Researcher: The target is a VOC domain-containing protein: MGNPILKQIGTVFIPVSDIDKAKDWYCDIFGFNGDGEILFGHLYVIQLEGTGIVLDSKIYSPEKTFQTPAFHFNTNNIEEAYQYMQSKGVKLLTGIENNHYFNFEDLDGNRLMVCKC

The starting antibody Fv is: VH: EVKLVESGGGLVKPGGSLKLSCAASGFKVKRHMVSWIRQTPEKRLEWVATIGGYRGNTYYPDSVKGRFTISKDNARNTLYLQMSSLRSGDTALYYCTRFDFVNPDETVWGQGTTVTVSS VL: DVLMTQTPLSLPVSLGDQASISCRSSQSLVDINGITNLEWYLQKPGQSPKLLIYKVSNRLSGVPDRFSGSGSGTDFTLKISRVEAEDLGVYYCFQLRVNLNTFGSGTKLEIK

Here is the predicted structure of the unmutated complex.
């Protein structure tokens, strides 16, 4: 008898205050193609390998941003990723921890992580 | 091709004000950290201001803090330096510069614009 | 605040000589990640400064291999193994940070 819930994560929802600004920021920072449409006035879907991100302006409040990273972006070179974020003016919350990861904030104060995994 | 073109330099009396402009092409100023660097008549290079990307945080050395304001107009893709309470020591060739921490071959300097503070 | 002191201020040479330029910082340039963003620039008359060396020892694409950078912490050196006429001008060391940037005092490389 099988479990009807698939062994996968579909997407990660990120609460954002301004869907247009968040789309522009995420597409610039992570190099995503910005061709997709904003759906229903509040959703922007970013397809990734294995999973995806949904930016959602209807789930946002200052209290509902990520207070600790719930997931991480990957990199092959954590030092270059850090310096890239500096060049982009991203708010960096830590240095590189254990030669392995660092935390940063998006425009709305969601705490996020880049990891060399 | 990434280019930076400065303008707005000139002769100004001590205590006066002047606003410099830096027109950017080949990249968007809203997405990059950009800076003003000046070169004195004695050929010293001095950093005077930086403005960050989307957040627009500003940074200044103590020598100009409170007198100079860096800003940008994203729609015009232009960086500004508002200078006030000018002194003779502010006489310099003012460069607009985009430094790059990862891809140093993408570091760009303008040609500079001259500010002369003299009575 | 970081002070950057270059020696010598003027370096007269003959073409084909070796040249060595020193840069000393008032505090370590190693950041919290162990990275040192120390650069070397050359400025020729009538031109803006041009980057030669980044992160202490890395030559920018197109920079001849007669240029080499070395050093760590507070002491850094630029060497030119055989000076050519195109190498003449003023050399600056530079420390690059998001919130603080400092140029060295400059070294004029000129013909004896």
């Amino acid at each position: 008898m099988g479990n009807p819930i698939l062994k996968q994560i579909g997407t990660v929802f990120i609460p954002v205050s301004d869907i247009d600004k968040a789309k522009d920021w995420y597409c610039d920072i992570f190099g995503f193609n910005g061709d997709g449409e904003i759906l229903f006035g509040h959703l922007y879907v970013i397809q990734l390998e294995g999973t995806g991100i949904v930016l959602d302006s209807k789930i946002y409040s200052p209290e509902k941003t990520f207070q600790t990273p719930a997931f991480h972006f990957n990199t092959n070179n954590i030092e270059e990723a850090y310096q890239y974020m500096q060049s982009k003016g991203v708010k960096l919350l830590t240095g590189i921890e254990n030669n392995h990861y660092f935390n940063f904030e998006d425009l709305d104060g969601n705490r996020l992580m880049v990891c060399k995994c | 091709e990434v280019k930076l073109v400065e303008s707005g330099g000139g002769l100004v009396k001590p205590g006066g004000s002047l606003k410099l402009s830096c027109a950017a092409s080949g990249f968007k100023v809203k997405r990059h950290m950009v800076s003003w660097i000046r070169q004195t008549p004695e050929k010293r290079l001095e950093w005077v201001a930086t403005i960050g990307g989307y957040r627009g945080n500003t940074y200044y050395p103590d020598s100009v803090k409170g007198r100079f304001t860096i800003s940008k107009d994203n729609a015009r893709n232009t960086l500004y330096l508002q200078m006030s309470s000018l002194r003779s020591g502010d006489t310099a060739l003012y460069y607009c510069t985009r430094f790059d921490f990862v891809n140093p071959d993408e570091t760009v300097w303008g040609q500079g614009t001259t500010v002369t503070v003299s009575s | 605040d970081v002070l950057m002191t270059q020696t010598p201020l003027s370096l007269p040479v003959s073409l084909g000589d070796q040249a060595s330029i020193s840069c000393r910082s008032s505090q370590s340039l190693v950041d919290i990640n162990g990275i040192t963003n120390l650069e070397w620039y050359l400025q020729k008359p009538g031109q803006s400064p041009k980057l030669l060396i980044y992160k202490v020892s890395n030559r920018l694409s197109g920079v001849p291999d007669r240029f080499s950078g070395s050093g760590s912490g507070t002491d850094f050196t630029l060497k030119i193994s055989r000076v050519e006429a195109e190498d003449l001008g003023v050399y600056y060391c530079f420390q690059l940070r998001v919130n603080l940037n400092t140029f060295g005092s400059g070294t004029k490389l000129e013909i004896k």

Where do they meet?

Modeller: All structures and outcomes here are predictions, not experimental findings. Numbering is sequential along each chain; binder residues carry VH or VL, and unprefixed residues are the target's. VH K30 and VH R31 form salt bridges with an acidic helix bearing D24 and D28, where VH Y54 also packs. VH R55 pairs with E105, while CDR-H3 and the VL loops meet the helix spanning E79 to K88.

Researcher: Does VH D100G/VL I32T/VL I35T make the binder stick better?

Modeller: No, predicted binding worsens. The isoleucines rest against G95 and E79, while VH D100 grazes S87. Threonines offer less nonpolar surface and glycine may loosen the loop, but the candidate has no reliable pose to confirm this.

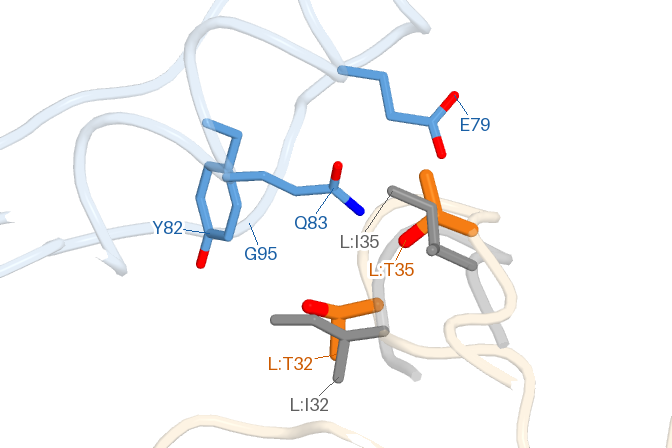
VL I35T/VL I32T near E79, Y82, Q83 and G95, with old side chains gray, new ones orange and target residues blue. Each close-up shows one of several predicted models, with close polar atoms joined by dashes; the text goes by what most predictions agree on, which may be fewer bonds.

Researcher: True or false: VH R31H/VH F101L binds less tightly than the incumbent.

Modeller: True, as modelled. Mostly neutral histidine would give up arginine's salt bridges to D24 and D28, and leucine offers less surface than phenylalanine against Q83, Q86 and S87. The new contacts are uncertain, and neither change can be singled out.

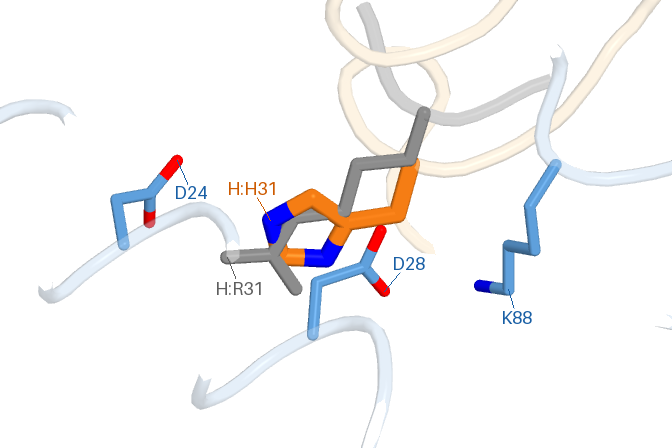
VH R31H beside D24, D28 and K88.

Researcher: Can I order VH G53R/VH R55A/VL I35M without risking binding?

Modeller: No, binding is expected to drop. Alanine cannot keep the E105 salt bridge, and arginine may crowd the space where glycine skims K88 and G89. Without a dependable pose, methionine's fit against E79 is unknown.

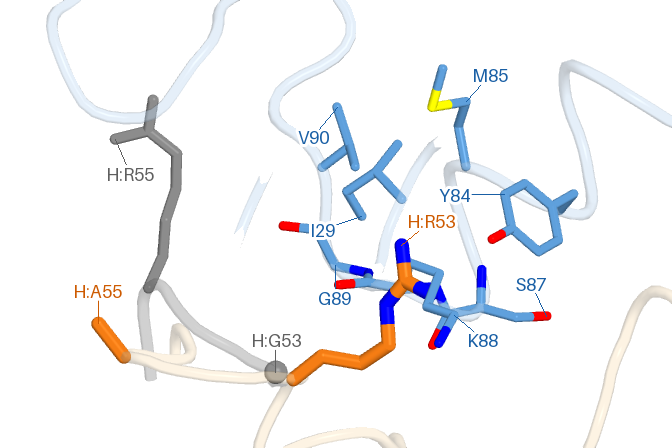
VH R55A/VH G53R laid onto the incumbent's pose, near S87, K88, G89 and V90.

Researcher: Would VH D100Y/VL I32T/VL I35F lose grip?

Modeller: Yes, its predicted grip loosens. The aromatic rings may fit poorly near S87 and E79, and threonine may weaken packing on G95, though the candidate's placement is unresolved.

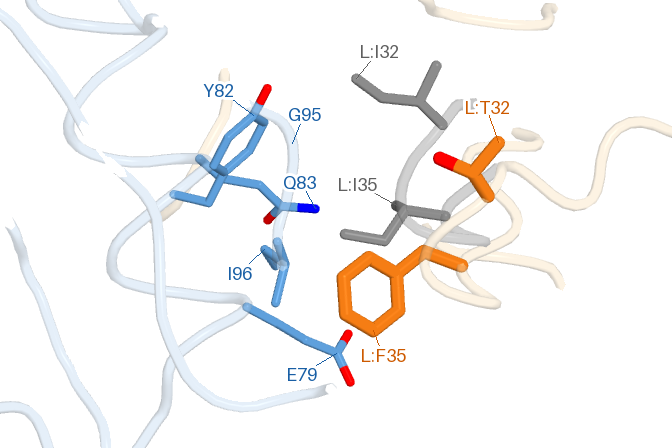
VL I35F/VL I32T near E79, Y82, G95 and I96.

Researcher: Does VH Y54F/VH R55V/VL I32Y bind better?

Modeller: No, computed binding is worse. Phenylalanine lacks tyrosine's hydroxyl for bonding to D24, valine cannot pair with E105, and the new tyrosine adds bulk near G95. These are possible causes only, since no trustworthy pose emerges.

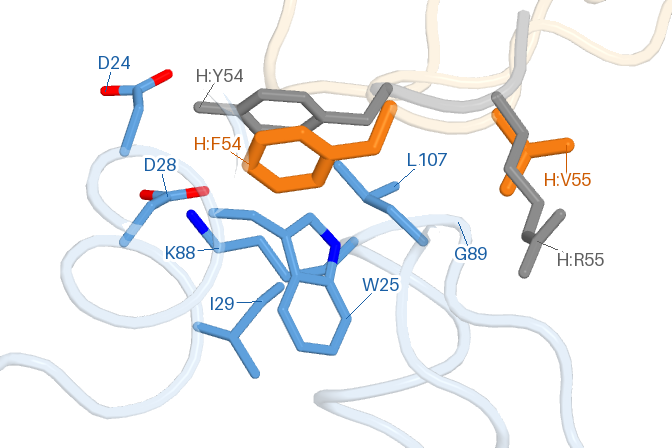
VH Y54F/VH R55V laid onto the incumbent's pose, near D24, W25, D28 and L107.

Researcher: Would VH R55Y/VL N37Q/VL K55L stick better?

Modeller: No, it is predicted to stick less well. Tyrosine removes the charge facing E105, leucine cannot reproduce lysine's hydrogen bond to Q83, and glutamine lengthens a side chain already brushing Q83. Where they settle is unclear.

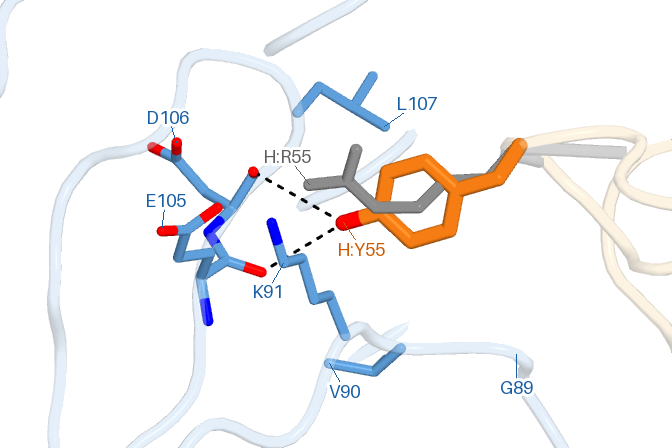
VH R55Y beside K91, E105, D106 and L107.

Researcher: True or false: VH G52V/VH F101L/VL N101Q binds less tightly.

Modeller: False; it is predicted to bind far more tightly and becomes the incumbent. Valine packs against G89, where glycine had no steady contact. Leucine keeps the packing on Q83 and Q86 and the backbone hydrogen bond to S87; VL position 101 makes no lasting contact either way.

VH R31 gains a backbone hydrogen bond to K88, although the VH M33 bond to S87, the VH Y54 bond to D24 and VH R55 packing on K91 disappear. Valine filling space over a target glycine is a plausible contributor, but is not isolated.

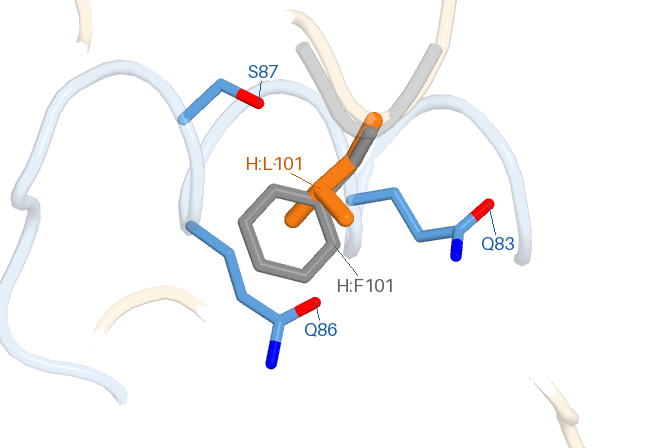
VH F101L beside Q83, Q86 and S87.

Researcher: Is VH M33K/VL I35Q safe to order?

Modeller: No, predicted binding falls sharply, leaving no convincing pose. Methionine lightly touches S87, and isoleucine lies against E79 and Q83. Charged or polar replacements may be costly to bury there.

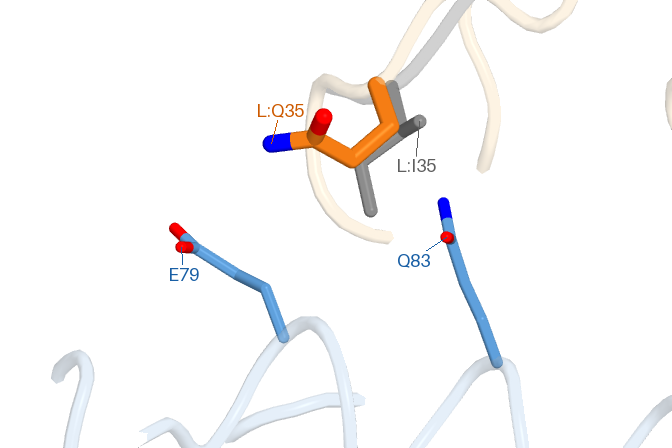
VL I35Q beside E79 and Q83.

Researcher: Would VH R31H/VH D100H/VL I35L loosen the grip?

Modeller: No, the modelled grip tightens, making this the incumbent. VH H31 trades a D28 salt bridge for hydrogen bonds to both D24 and D28. VH H100 packs against Y84 and S87, where aspartate only grazed S87, and leucine retains the E79 and Q83 contacts. VH R31H also appeared in a losing candidate, so its company evidently matters.

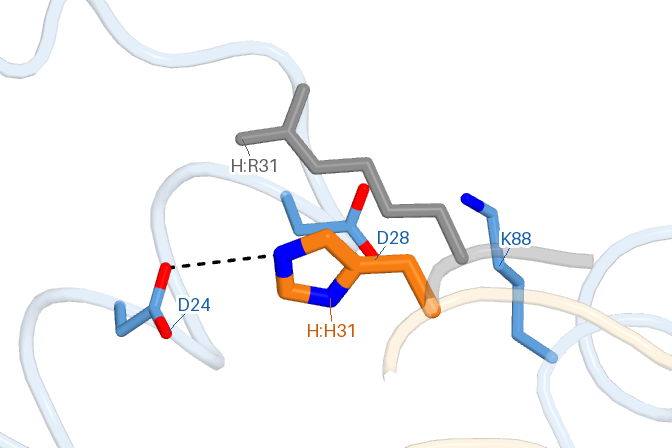
VH R31H with D24, D28 and K88.

Researcher: Does VH L101R/VL N33S/VL L35I improve binding?

Modeller: No, predicted binding is far worse. Arginine hydrogen-bonds to Q86 but loses the backbone bond to S87, and neighbouring VH H100 loses its packing. The shorter serine gives up I96, including a bond to its backbone, while isoleucine keeps leucine's partners. Gains elsewhere, including a VL K55 salt bridge to E80, apparently cannot compensate.

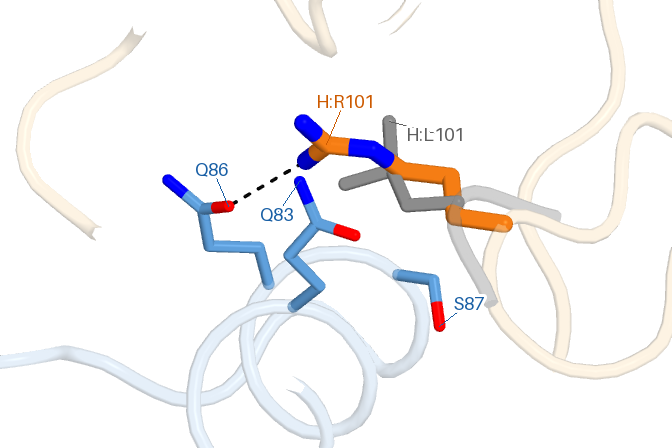
VH L101R beside Q83, Q86 and S87.

Researcher: Does VH V34M/VL I32E make it stick better?

Modeller: Yes, computed binding improves, and this becomes the incumbent. Neither residue at VH position 34 steadily touches the target, and glutamate merely skims Y82 and Q86, much as isoleucine skimmed Y82. VL D31 gains a hydrogen bond to Q83 and VH R55 shifts from L107 to K91, but VL N33 loses its Y82 packing and I96 bond. The contacts do not clearly explain the gain.

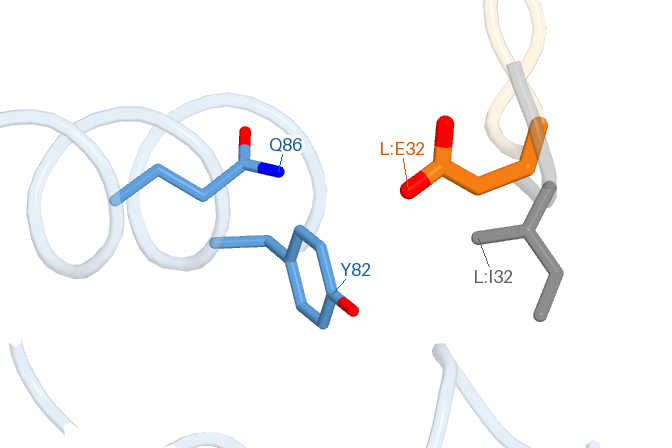
VL I32E near Y82 and Q86.

Researcher: True or false: VH K30R/VH Y54A/VL V98G binds less tightly.

Modeller: True, far less tightly in the prediction, with no settled pose. Arginine keeps the charge facing D24, but alanine removes the ring lying against K21, W25 and L107, and glycine removes the side chain against Q86. Lost packing is the likelier cause.

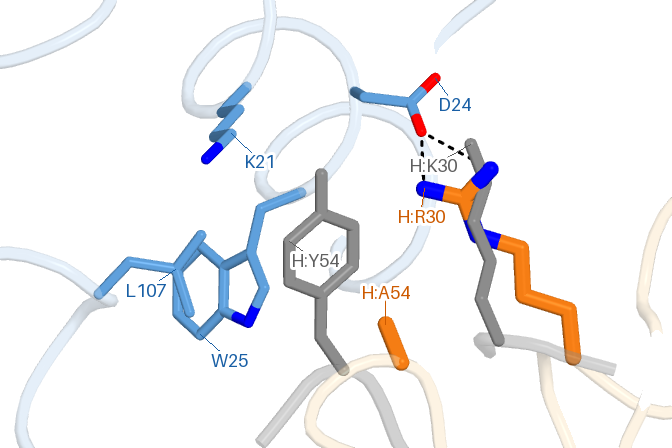
VH Y54A/VH K30R near K21, D24, W25 and L107.

Researcher: Can I order VH R55E/VH T107I without losing binding?

Modeller: Yes, predicted binding holds about steady, so the incumbent stays. Glutamate rests against L107, replacing arginine's K91 packing and bond to the D106 backbone. VH position 107 has no steady contact before or after. Arginine therefore seems dispensable in this background.

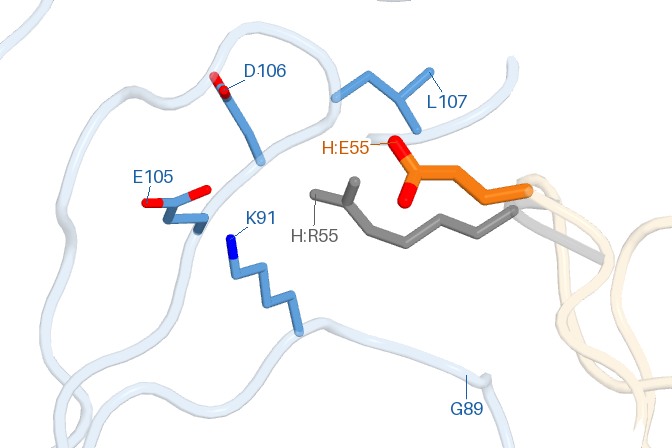
VH R55E near K91, E105, D106 and L107.

Researcher: Would VH H100D/VL L35I lose grip?

Modeller: Yes, its expected grip loosens. Aspartate surrenders histidine's packing on Y84 and S87, and the VL D31 bond to Q83 is among the losses elsewhere. Isoleucine keeps the E79 and Q83 contacts, suggesting that losing histidine matters more.

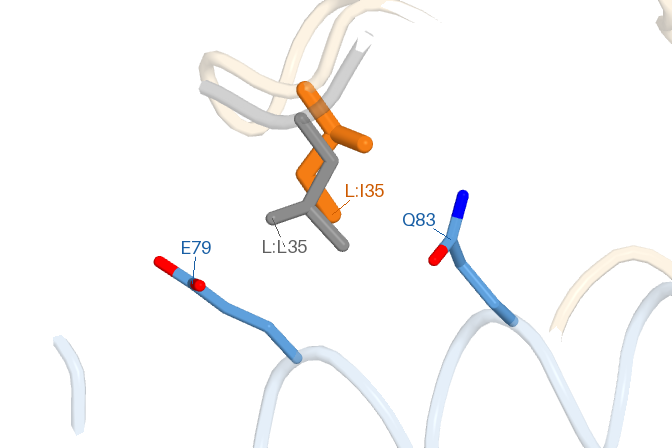
VL L35I beside E79 and Q83.

Researcher: Which design is best overall, and what does this target want?

Modeller: The incumbent, predicted to bind far better than the start, carries VH R31H/V34M/G52V/D100H/F101L and VL I32E/I35L/N101Q: VH: EVKLVESGGGLVKPGGSLKLSCAASGFKVKHHMMSWIRQTPEKRLEWVATIVGYRGNTYYPDSVKGRFTISKDNARNTLYLQMSSLRSGDTALYYCTRFHLVNPDETVWGQGTTVTVSS VL: DVLMTQTPLSLPVSLGDQASISCRSSQSLVDENGLTNLEWYLQKPGQSPKLLIYKVSNRLSGVPDRFSGSGSGTDFTLKISRVEAEDLGVYYCFQLRVNLQTFGSGTKLEIK

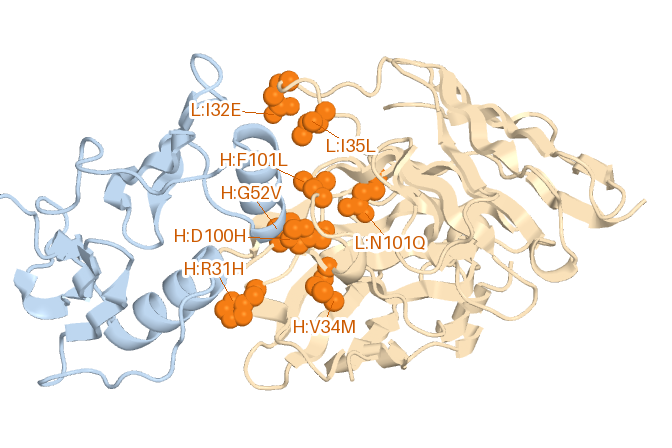
The final complex, with the target pale blue, the binder pale orange and side chains differing from the start as orange spheres.

Modeller: The predictions favor covering the E79 to K88 helix with histidine at VH 100 and aliphatic side chains at VH 101, VH 102, VL 35 and VL 98, while polar VL D31, VL N37 and VL K55 hydrogen-bond to Q83. They favor VH K30 and VH H31 as donors to the acidic helix, an aromatic VH Y54 against W25, and compact VH V52 over G89. VH 55 appears more tolerant.

They disfavor stripping VH 54 and VL 98, positive charge at VH 33 or VH 101, and polar residues at VL 35. Every candidate combines changes, so these individual preferences remain inferences.